The target is an alpha/beta hydrolase family protein from Sphingomonadales.

Target sequence: MFALIALTASIVAAPAAAQERADEGAERAVAFAPKQATVGVADYGPFRVLDEKRAALVDVTDAATIADFEAMLRDHPGIAILELVECPGTDDDSANLKLGRMIRARGLATHVPAGGSVRSGAVELFLAGKRRLIDDGAEFAVHAWRDSDGREPADYAPDSPYNRAYVDYYREMGVAQPQAFYDMTNAVPNADARWLTAQDMRRWVGEARDGDVTVAAPQEQSPSIAYLDLGSRFP

Starting nanobody, numbered sequentially along the chain: QLQLVESGGGLVQAGGSMRLSCAASGSIWQYLMGWHRQAPGKQRELVAAILAGKTYYDDSVKGRFTISRDNTKNTVYLQMNSLKVEDTAVYYCARIRILNLRVAYWGQGTQVTVSS

Co-folded model of the target and the binder:
């Protein structure tokens, strides 16, 4: 039903620097040719099992991802950490919030490693971690959601069920100021993005109501995932 | 259910220029977007791609083609300059899966014909 969440905080912006940040994603390379073969043992939709305790989430989630997640945990019941490596968001907001509730109910941790990028609806999945681990160098991006009719949060009354569903979700995930977080995510229209550093996100979620704590994780070897390398090979 | 609609193709003389557009039914800034082409009798090949402001070009088009996007219009562009007869193909806009680099959504394609 609902599109991805984002905020348009500022303004307008169009100073040259702001314009370039709004138009460019994170300052990181995306590998086009794999630097190392993927070490995963099995894929379940956008999930890749890395070892007995960890699975990576890479790519977009959708309505089928709920079944993928269930199958993964049935086959690999020791999974305790989701590594959010390259996460553009979701094609199905309603299923995505349900998936987040399943992640939380299973008590999984969510970890964004150094160089990880969590955007749009994937932010809701990150928030669902019972423990939330953010490495320095991780990044996040938010924007207003857009439903299948092309409408965004501002097209509905502030108290509509569509807006309240997200505020309720953030409260369930232990975000200390759910309404303020939602307002921040909706400040940019769906076609735009507000980028958050690891420090920005720690500030938003570090005061979780239910005692969950988001801390910088110790540096561990990052999963190797094949994807497009757009770094120094381009003009 | 993302919809991608290409436009701007047609006939152009060698040495000329043409701009292709790809209108998306939703936001594109978060995704890996690209242009592929399929020449007669050949397999579809990636020509250019864009993610987070970074770009990729196949060697055969580097320096002549430029991929860009306008996120406020949910549109991806391919500016093609110094066109060669070998650039004749159906050009397809695509959203590309990051995990395995397979295409998640294709447009219907637009024909580009370069005459000598």
């Amino acid at each position: 039903m609902f599109a991805l969440i984002a905020l348009t905080a500022s303004i307008v912006a169009a100073p040259a620097a702001a314009q370039e940040r709004a138009d460019e994603g994170a300052e990181r390379a995306v590998a086009f040719a794999p630097k190392q073969a993927t070490v995963g043992v099995a894929d379940y939709g956008p999930f890749r099992v890395l070892d007995e305790k960890r699975a990576a989430l890479v790519d977009v989630t959708d309505a089928a991802t709920i079944a993928d997640f269930e199958a993964m945990l049935r086959d690999h019941p020791g999974i305790a950490i989701l590594e959010l490596v390259e996460c553009p968001g979701t094609d199905d907001d309603s299923a995505n919030l349900k998936l987040g509730r399943m992640i939380r109910a299973r008590g999984l941790a969510t970890h964004v490693p150094a160089g990880g990028s969590v955007r749009s609806g994937a932010v809701e999945l990150f928030l669902a971690g019972k423990r939330r681990l953010i490495d320095d160098g991780a990044e996040f991006a938010v924007h207003a959601w857009r439903d299948s009719d092309g409408r965004e949060p501002a097209d509905y009354a502030p108290d509509s069920p569509y807006n309240r569903a997200y505020v309720d979700y953030y409260r369930e995930m232990g975000v200390a100021q759910p309404q303020a977080f939602y307002d921040m995510t909706n400040a940019v229209p769906n076609a735009d993005a507000r980028w958050l550093t690891a420090q920005d996100m720690r500030r938003w979620v570090g005061e979780a109501r239910d005692g969950d704590v988001t801390v910088a994780a110790p540096q561990e070897q990052s999963p190797s995932i094949a994807y497009l390398d757009l770094g120094s090979r381009f003009p | 259910q993302l919809q991608l609609v290409e436009s701007g193709g047609g006939l152009v003389q060698a040495g000329g220029s043409m701009r292709l557009s790809c209108a998306a039914s939703g936001s594109i800034w978060q995704y890996l977007m690209g242009w592929h082409r399929q020449a007669p009798g050949k397999q579809r090949e990636l020509v250019a791609a864009i993610l987070a402001g970074k770009t990729y070009y196949d060697d055969s088009v580097k320096g002549r083609f430029t991929i860009s996007r306008d996120n406020t219009k949910n549109t991806v562009y391919l500016q093609m300059n110094s066109l060669k007869v070998e650039d004749t193909a159906v050009y397809y806009c695509a959203r590309i899966r990051i995990l395995n680099l397979r295409v998640a959504y294709w447009g219907q394609g637009t024909q580009v014909t370069v005459s000598s």

All structures and binding outcomes here are computed, not measured.

The first design makes L32→D/A52→V in the starting nanobody, our initial baseline. L32 in CDR1 rests against target L228, while A52 in CDR2 only grazes target E24 and A26. Predicted affinity is far lower, and the model cannot place the binder reliably. A charge beside a leucine is a plausible cause, though the valine may contribute.

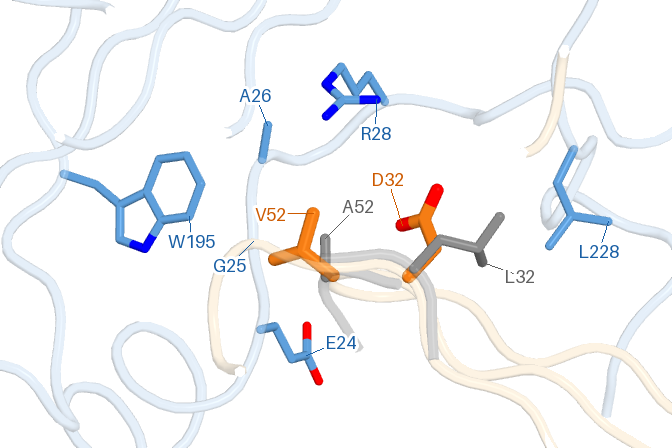
L32→D/A52→V overlaid on the baseline pose near target E24, A26 and L228, with old side chains gray, new ones orange and target residues blue. The close-ups each come from a single predicted structure, whose polar contacts are dashed; a bond that most other predictions lack is treated as absent in the text.

Next comes Q30→D/I98→F. Q30 in CDR1 lies against target P88 and R119, hydrogen bonding to R119 through its backbone. I98 in CDR3 contacts target E86, P88 and Y227, and its backbone bonds to D59. This is a much poorer predicted binder, with no dependable pose. The ring may be too bulky, or the shorter aspartate may give up packing.

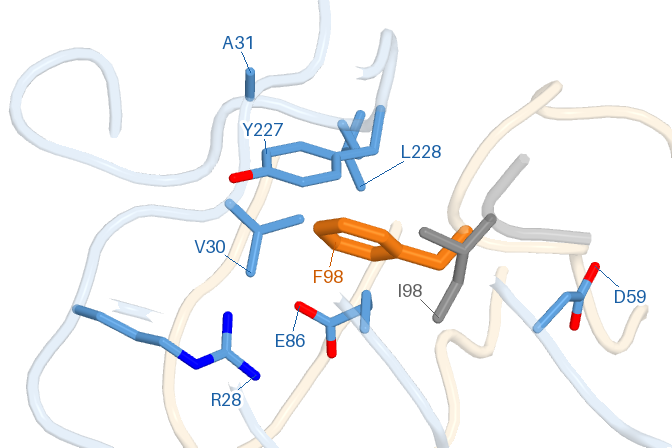
I98→F on the baseline pose, with target D59, E86 and Y227.

Q30→E/A52→L puts an acid of glutamine's length beside target P88 and R119 and enlarges the lightly engaged CDR2 alanine. The pair is predicted to bind worse, and its placement is uncertain. A nearby target arginine apparently does not guarantee that an acid helps, although neither mutation is tested alone.

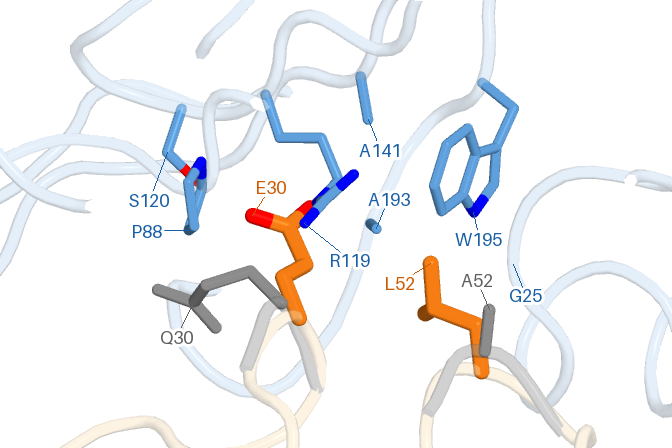
Q30→E/A52→L on the baseline pose, with target P88, R119 and W195.

W29→R/R95→L changes two loops. W29 in CDR1 sits among target R119, A141, H143, A193 and W195, hydrogen bonding to H143 and the N190 backbone. R95 in CDR3 forms a salt bridge with target D91. The predicted loss is large, and no trustworthy complex emerges. Leucine cannot keep the salt bridge, and arginine probably fits poorly where a broad aromatic ring lay beside the target's positive R119.

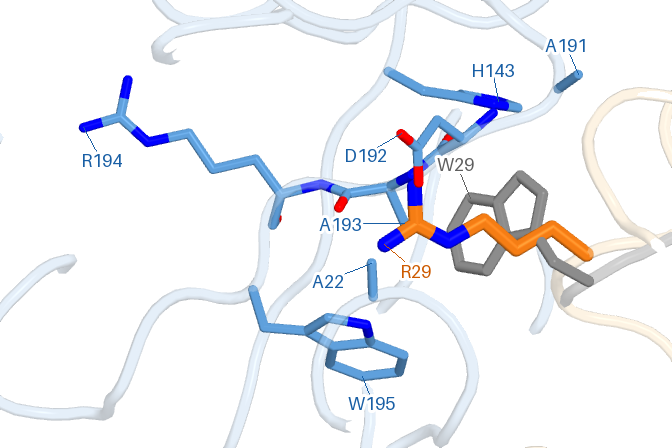
W29→R on the baseline pose, with target H143, A193 and W195.

In R97→N/L99→Y, both mutations fall in CDR3, where R97 brushes target D59 and L99 leans on target R48 and V58. By the model, this design is far less likely to bind. There are no reliable new contacts to inspect, but removing a positive charge near D59 or crowding the leucine's site with a ring could each hurt.

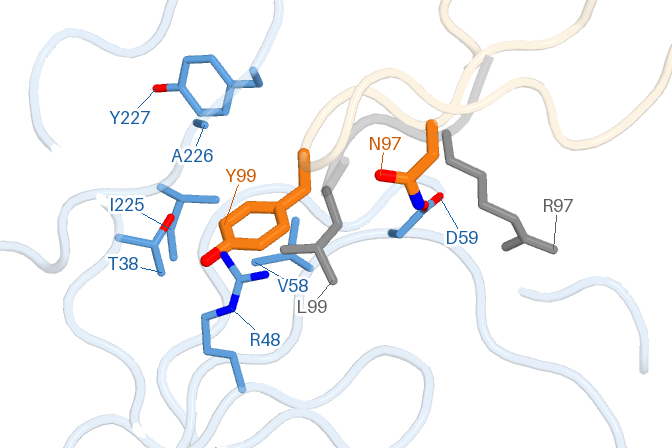
R97→N/L99→Y on the baseline pose, with target R48, V58 and D59.

R97→Y/L101→F replaces the same arginine near target D59, along with a CDR3 leucine that touches target L228. Predicted affinity drops sharply, leaving the binding mode unresolved. Phenylalanine is still hydrophobic, so any cost at position 101 presumably comes from shape, but it cannot be separated from the tyrosine's effect.

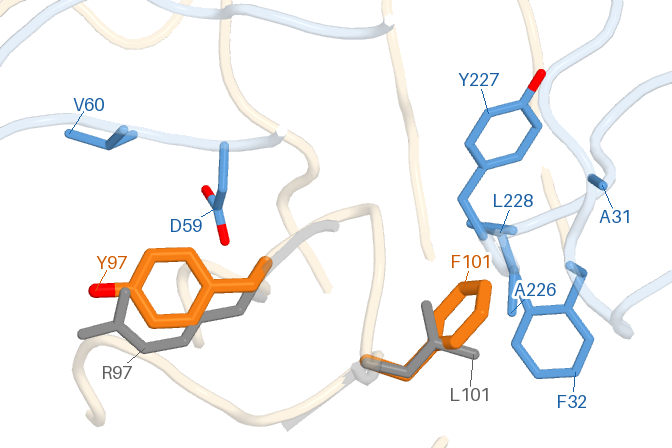
R97→Y/L101→F on the baseline pose, with target F32, D59 and L228.

Y56→M/I98→E removes a CDR2 ring lying against target F32 and L230, plus the isoleucine beside target E86, P88 and Y227. The result is a poorer predicted binder that the model cannot dock with confidence. Glutamate might be repelled by target D59 and E86, and methionine may cover F32 less well.

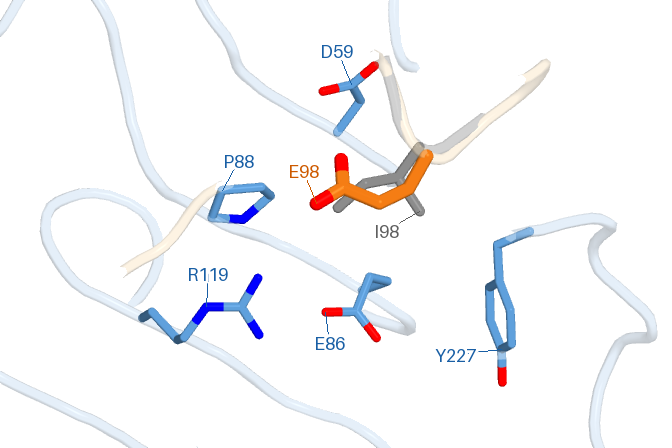
I98→E on the baseline pose, with target D59, E86 and P88.

A104→D alters a single CDR3 residue that has no consistent target contact. It is predicted to bind better and becomes the baseline. D104 only grazes target V60, but the pose shifts. Binder L51 now meets target E86, binder K54 meets target Y227, and the backbone of binder L99 bonds to target D59. Binder Y105 loses its hydrogen bond to target D91. The benefit may come from this repositioning, since the aspartate's own contact explains little.

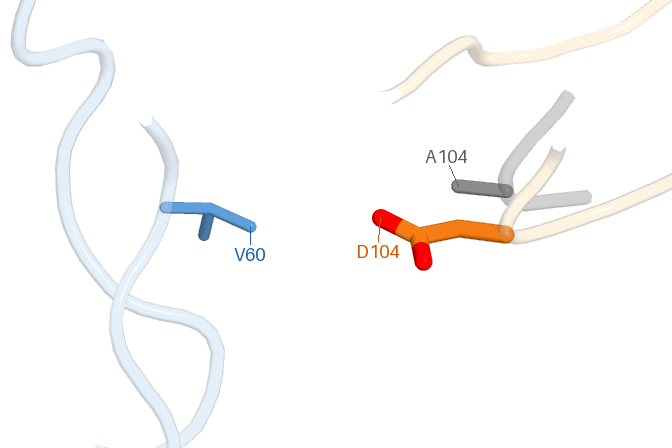
A104→D beside target V60.

With D104 carried forward, the next design is W29→N/N100→W. W29 now contacts target R119, A141, H143, D192, A193 and W195 and bonds to the D192 backbone, whereas N100 in CDR3 has no steady partner. Predicted affinity is much lower, with no credible pose. Asparagine likely leaves much of the tryptophan's site empty, and a tryptophan added on another loop does not compensate.

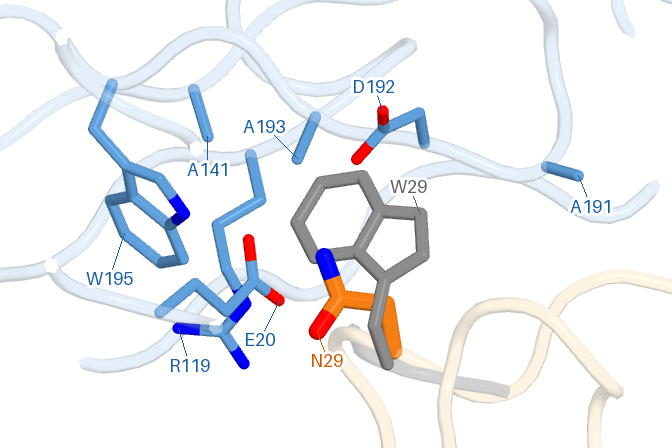
W29→N on the baseline pose, with target R119, D192 and W195.

L99→W/D104→W puts two large rings into CDR3. L99 contacts target P46, R48 and V58 alongside its backbone bond to D59, and D104 lies at the edge of target V60. This brings a large predicted loss and no settled complex. Crowding at position 99 could be responsible, as could giving up the helpful aspartate.

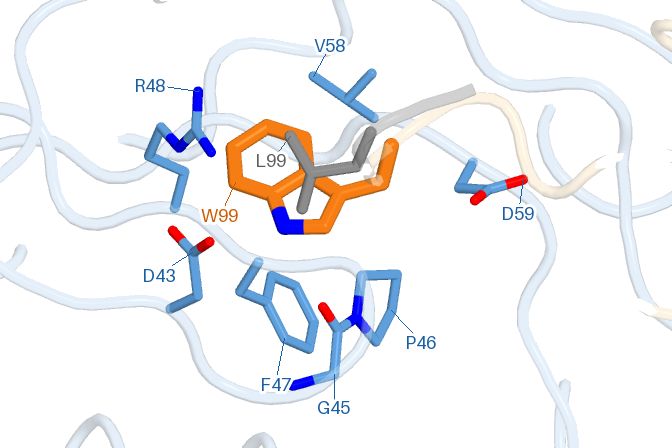
L99→W on the baseline pose, with target P46, R48 and V58.

R95→L/R102→Y exchanges two CDR3 arginines, the first paired with target D91 and the second without a lasting contact. The design is predicted to bind far worse and cannot be placed reliably. Both designs containing L95 fare badly, which suggests that the salt bridge matters, though each carries a second mutation.

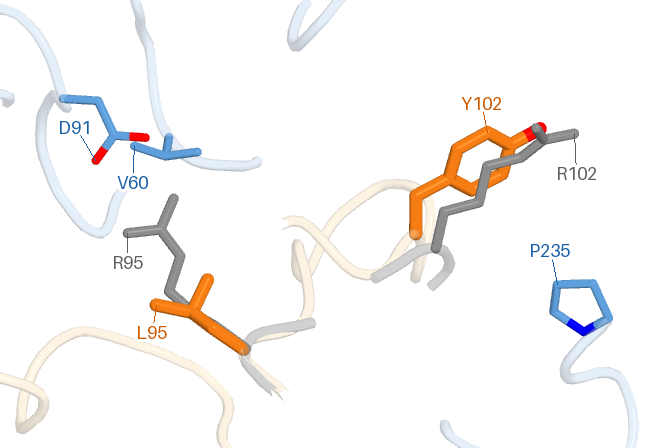
R95→L/R102→Y on the baseline pose, with target V60, D91 and P235.

In K54→Y/R97→N, the outgoing CDR2 lysine touches target Y227, and the arginine now rests against target D59. The model finds binding much less likely and offers no firm pose. Removing two positive charges may be costly on a surface that includes target D59 and E86.

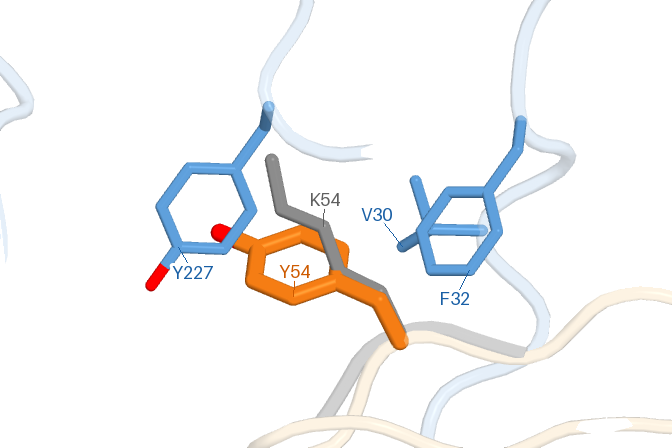
K54→Y on the baseline pose, with target V30, F32 and Y227.

R97→Y alone isolates the arginine that lies against target D59. Predicted affinity is lower. The tyrosine still contacts D59 and adds a hydrogen bond to the target V58 backbone, but the nanobody adopts a different pose. An extra hydrogen bond need not mean an improvement, and a positive side chain probably suits this acidic neighbor better.

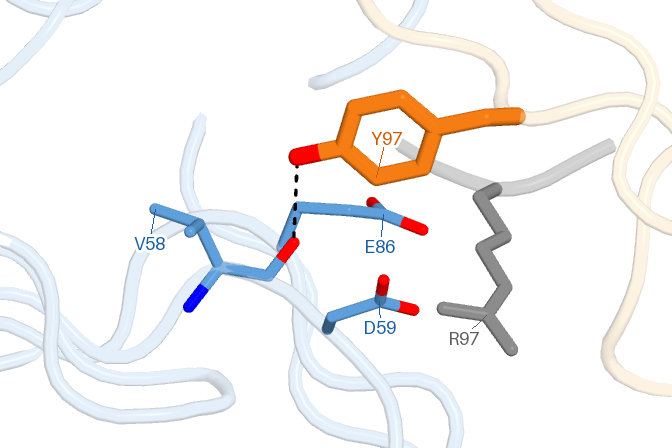
R97→Y with target V58, D59 and E86.

Q30→D/K54→S shortens both the glutamine against target P88 and R119 and the lysine against target Y227. This is a far poorer predicted binder, whose new contacts cannot be read with confidence. Every design with an acid at position 30 has lost ground, hinting that neutral glutamine fits better, although the partner mutations cloud the comparison.

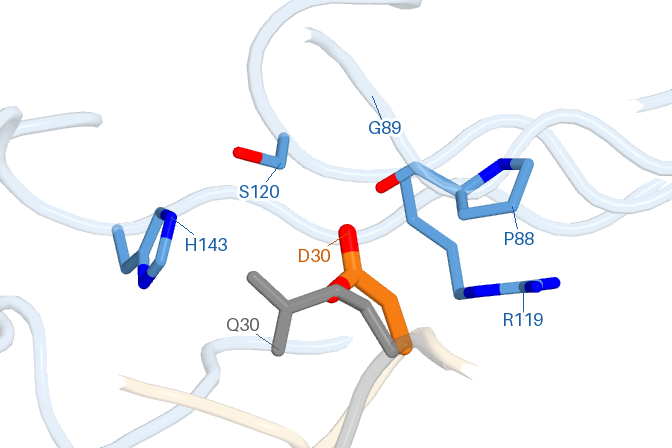
Q30→D on the baseline pose, with target P88, R119 and S120.

Y31→F/V103→A removes the hydroxyl from a CDR1 ring resting on target V60 and P88, and trims a CDR3 residue with no regular contact. The outcome is a predicted gain, so both mutations join the baseline. F31 keeps the same partners as the pose shifts. Binder W29 gains a hydrogen bond to the target N190 backbone, and binder R97 gains a salt bridge to target D59 and a bond to the V60 backbone. Binder K54 leaves target Y227. The smaller side chains may let the loops seat better, but neither can be credited alone.

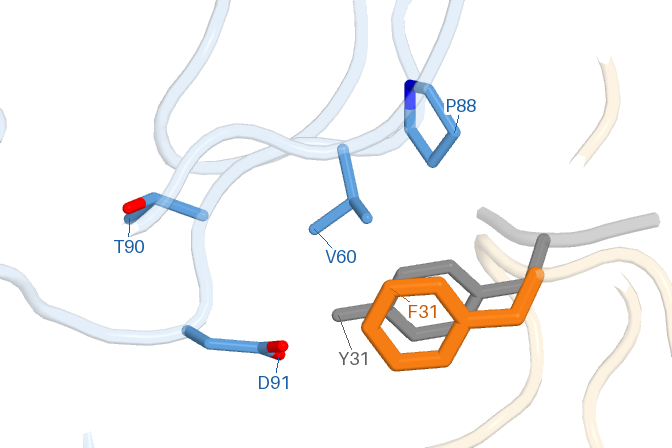
Y31→F with target V60, P88, T90 and D91.

A52→L/L99→R is built on that baseline, where A52 touches target R28 and L99 contacts target P46, R48 and V58, with a backbone bond to D59. Predicted affinity is higher, and both mutations are kept. L52 reaches target R119 and W195. R99 lies along target G45, P46 and D59, retaining the backbone bond and adding a salt bridge to D59. As the pose shifts, binder R97 loses its own D59 bridge and its contacts with target V60. The new packing, the exchange of charge partners or both may explain the gain. L52 also appeared in a predicted loss alongside Q30→E, so a losing pair does not rule out each member.

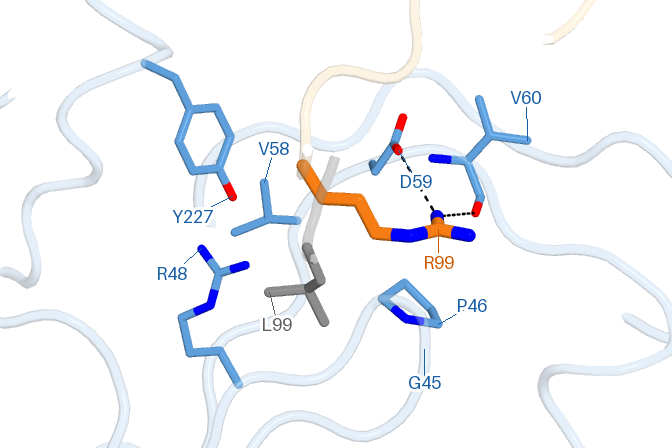
L99→R with target G45, P46 and D59.

This design is the best overall and a far better predicted binder than the start, with a confidently modelled interface. It carries Y31→F/A52→L/L99→R/V103→A/A104→D.

Final sequence: QLQLVESGGGLVQAGGSMRLSCAASGSIWQFLMGWHRQAPGKQRELVAAILLGKTYYDDSVKGRFTISRDNTKNTVYLQMNSLKVEDTAVYYCARIRIRNLRADYWGQGTQVTVSS

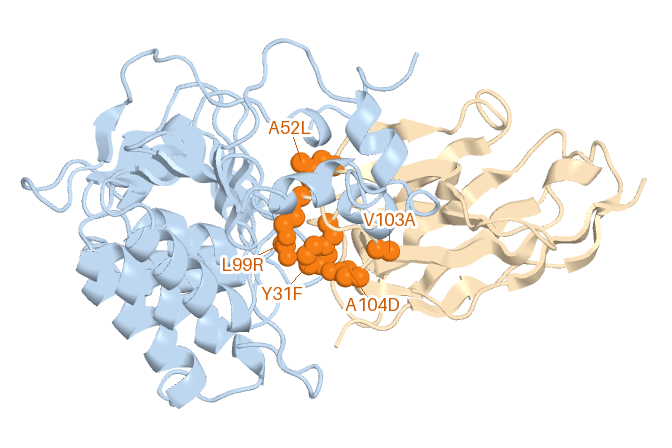
The whole final complex, with the target pale blue, the binder pale orange and side chains that differ from the start as orange spheres.

For this target, the predictions favor a CDR1 with tryptophan at 29, filling the site formed by target R119, A141, H143, D192, A193 and W195. Beside it, binder S27 hydrogen bonds to target N190, while a neutral glutamine at 30 and a phenylalanine at 31 cover target P88. In CDR2, they favor hydrophobic packing, with leucine at 52 against target R119 and W195 and tyrosine at 56 against target F32 and F234.

In CDR3, the favored pattern is arginine at 95 for target D91, arginines at 97 and 99 around target D59, and aliphatic residues at 98 and 101. Binder I98 fits against target D59, E86 and P88, and binder L101 against target A29 and F32. Aspartate at 104 is also favored, probably indirectly, since it ends up near the like charge of target D91.

The predictions argue against replacing binder W29 or R95, against acids at 30, 32 or 98, and against aromatic rings at 97 through 99. Apart from R97→Y, those warnings rest on paired mutations, so treat them as tendencies.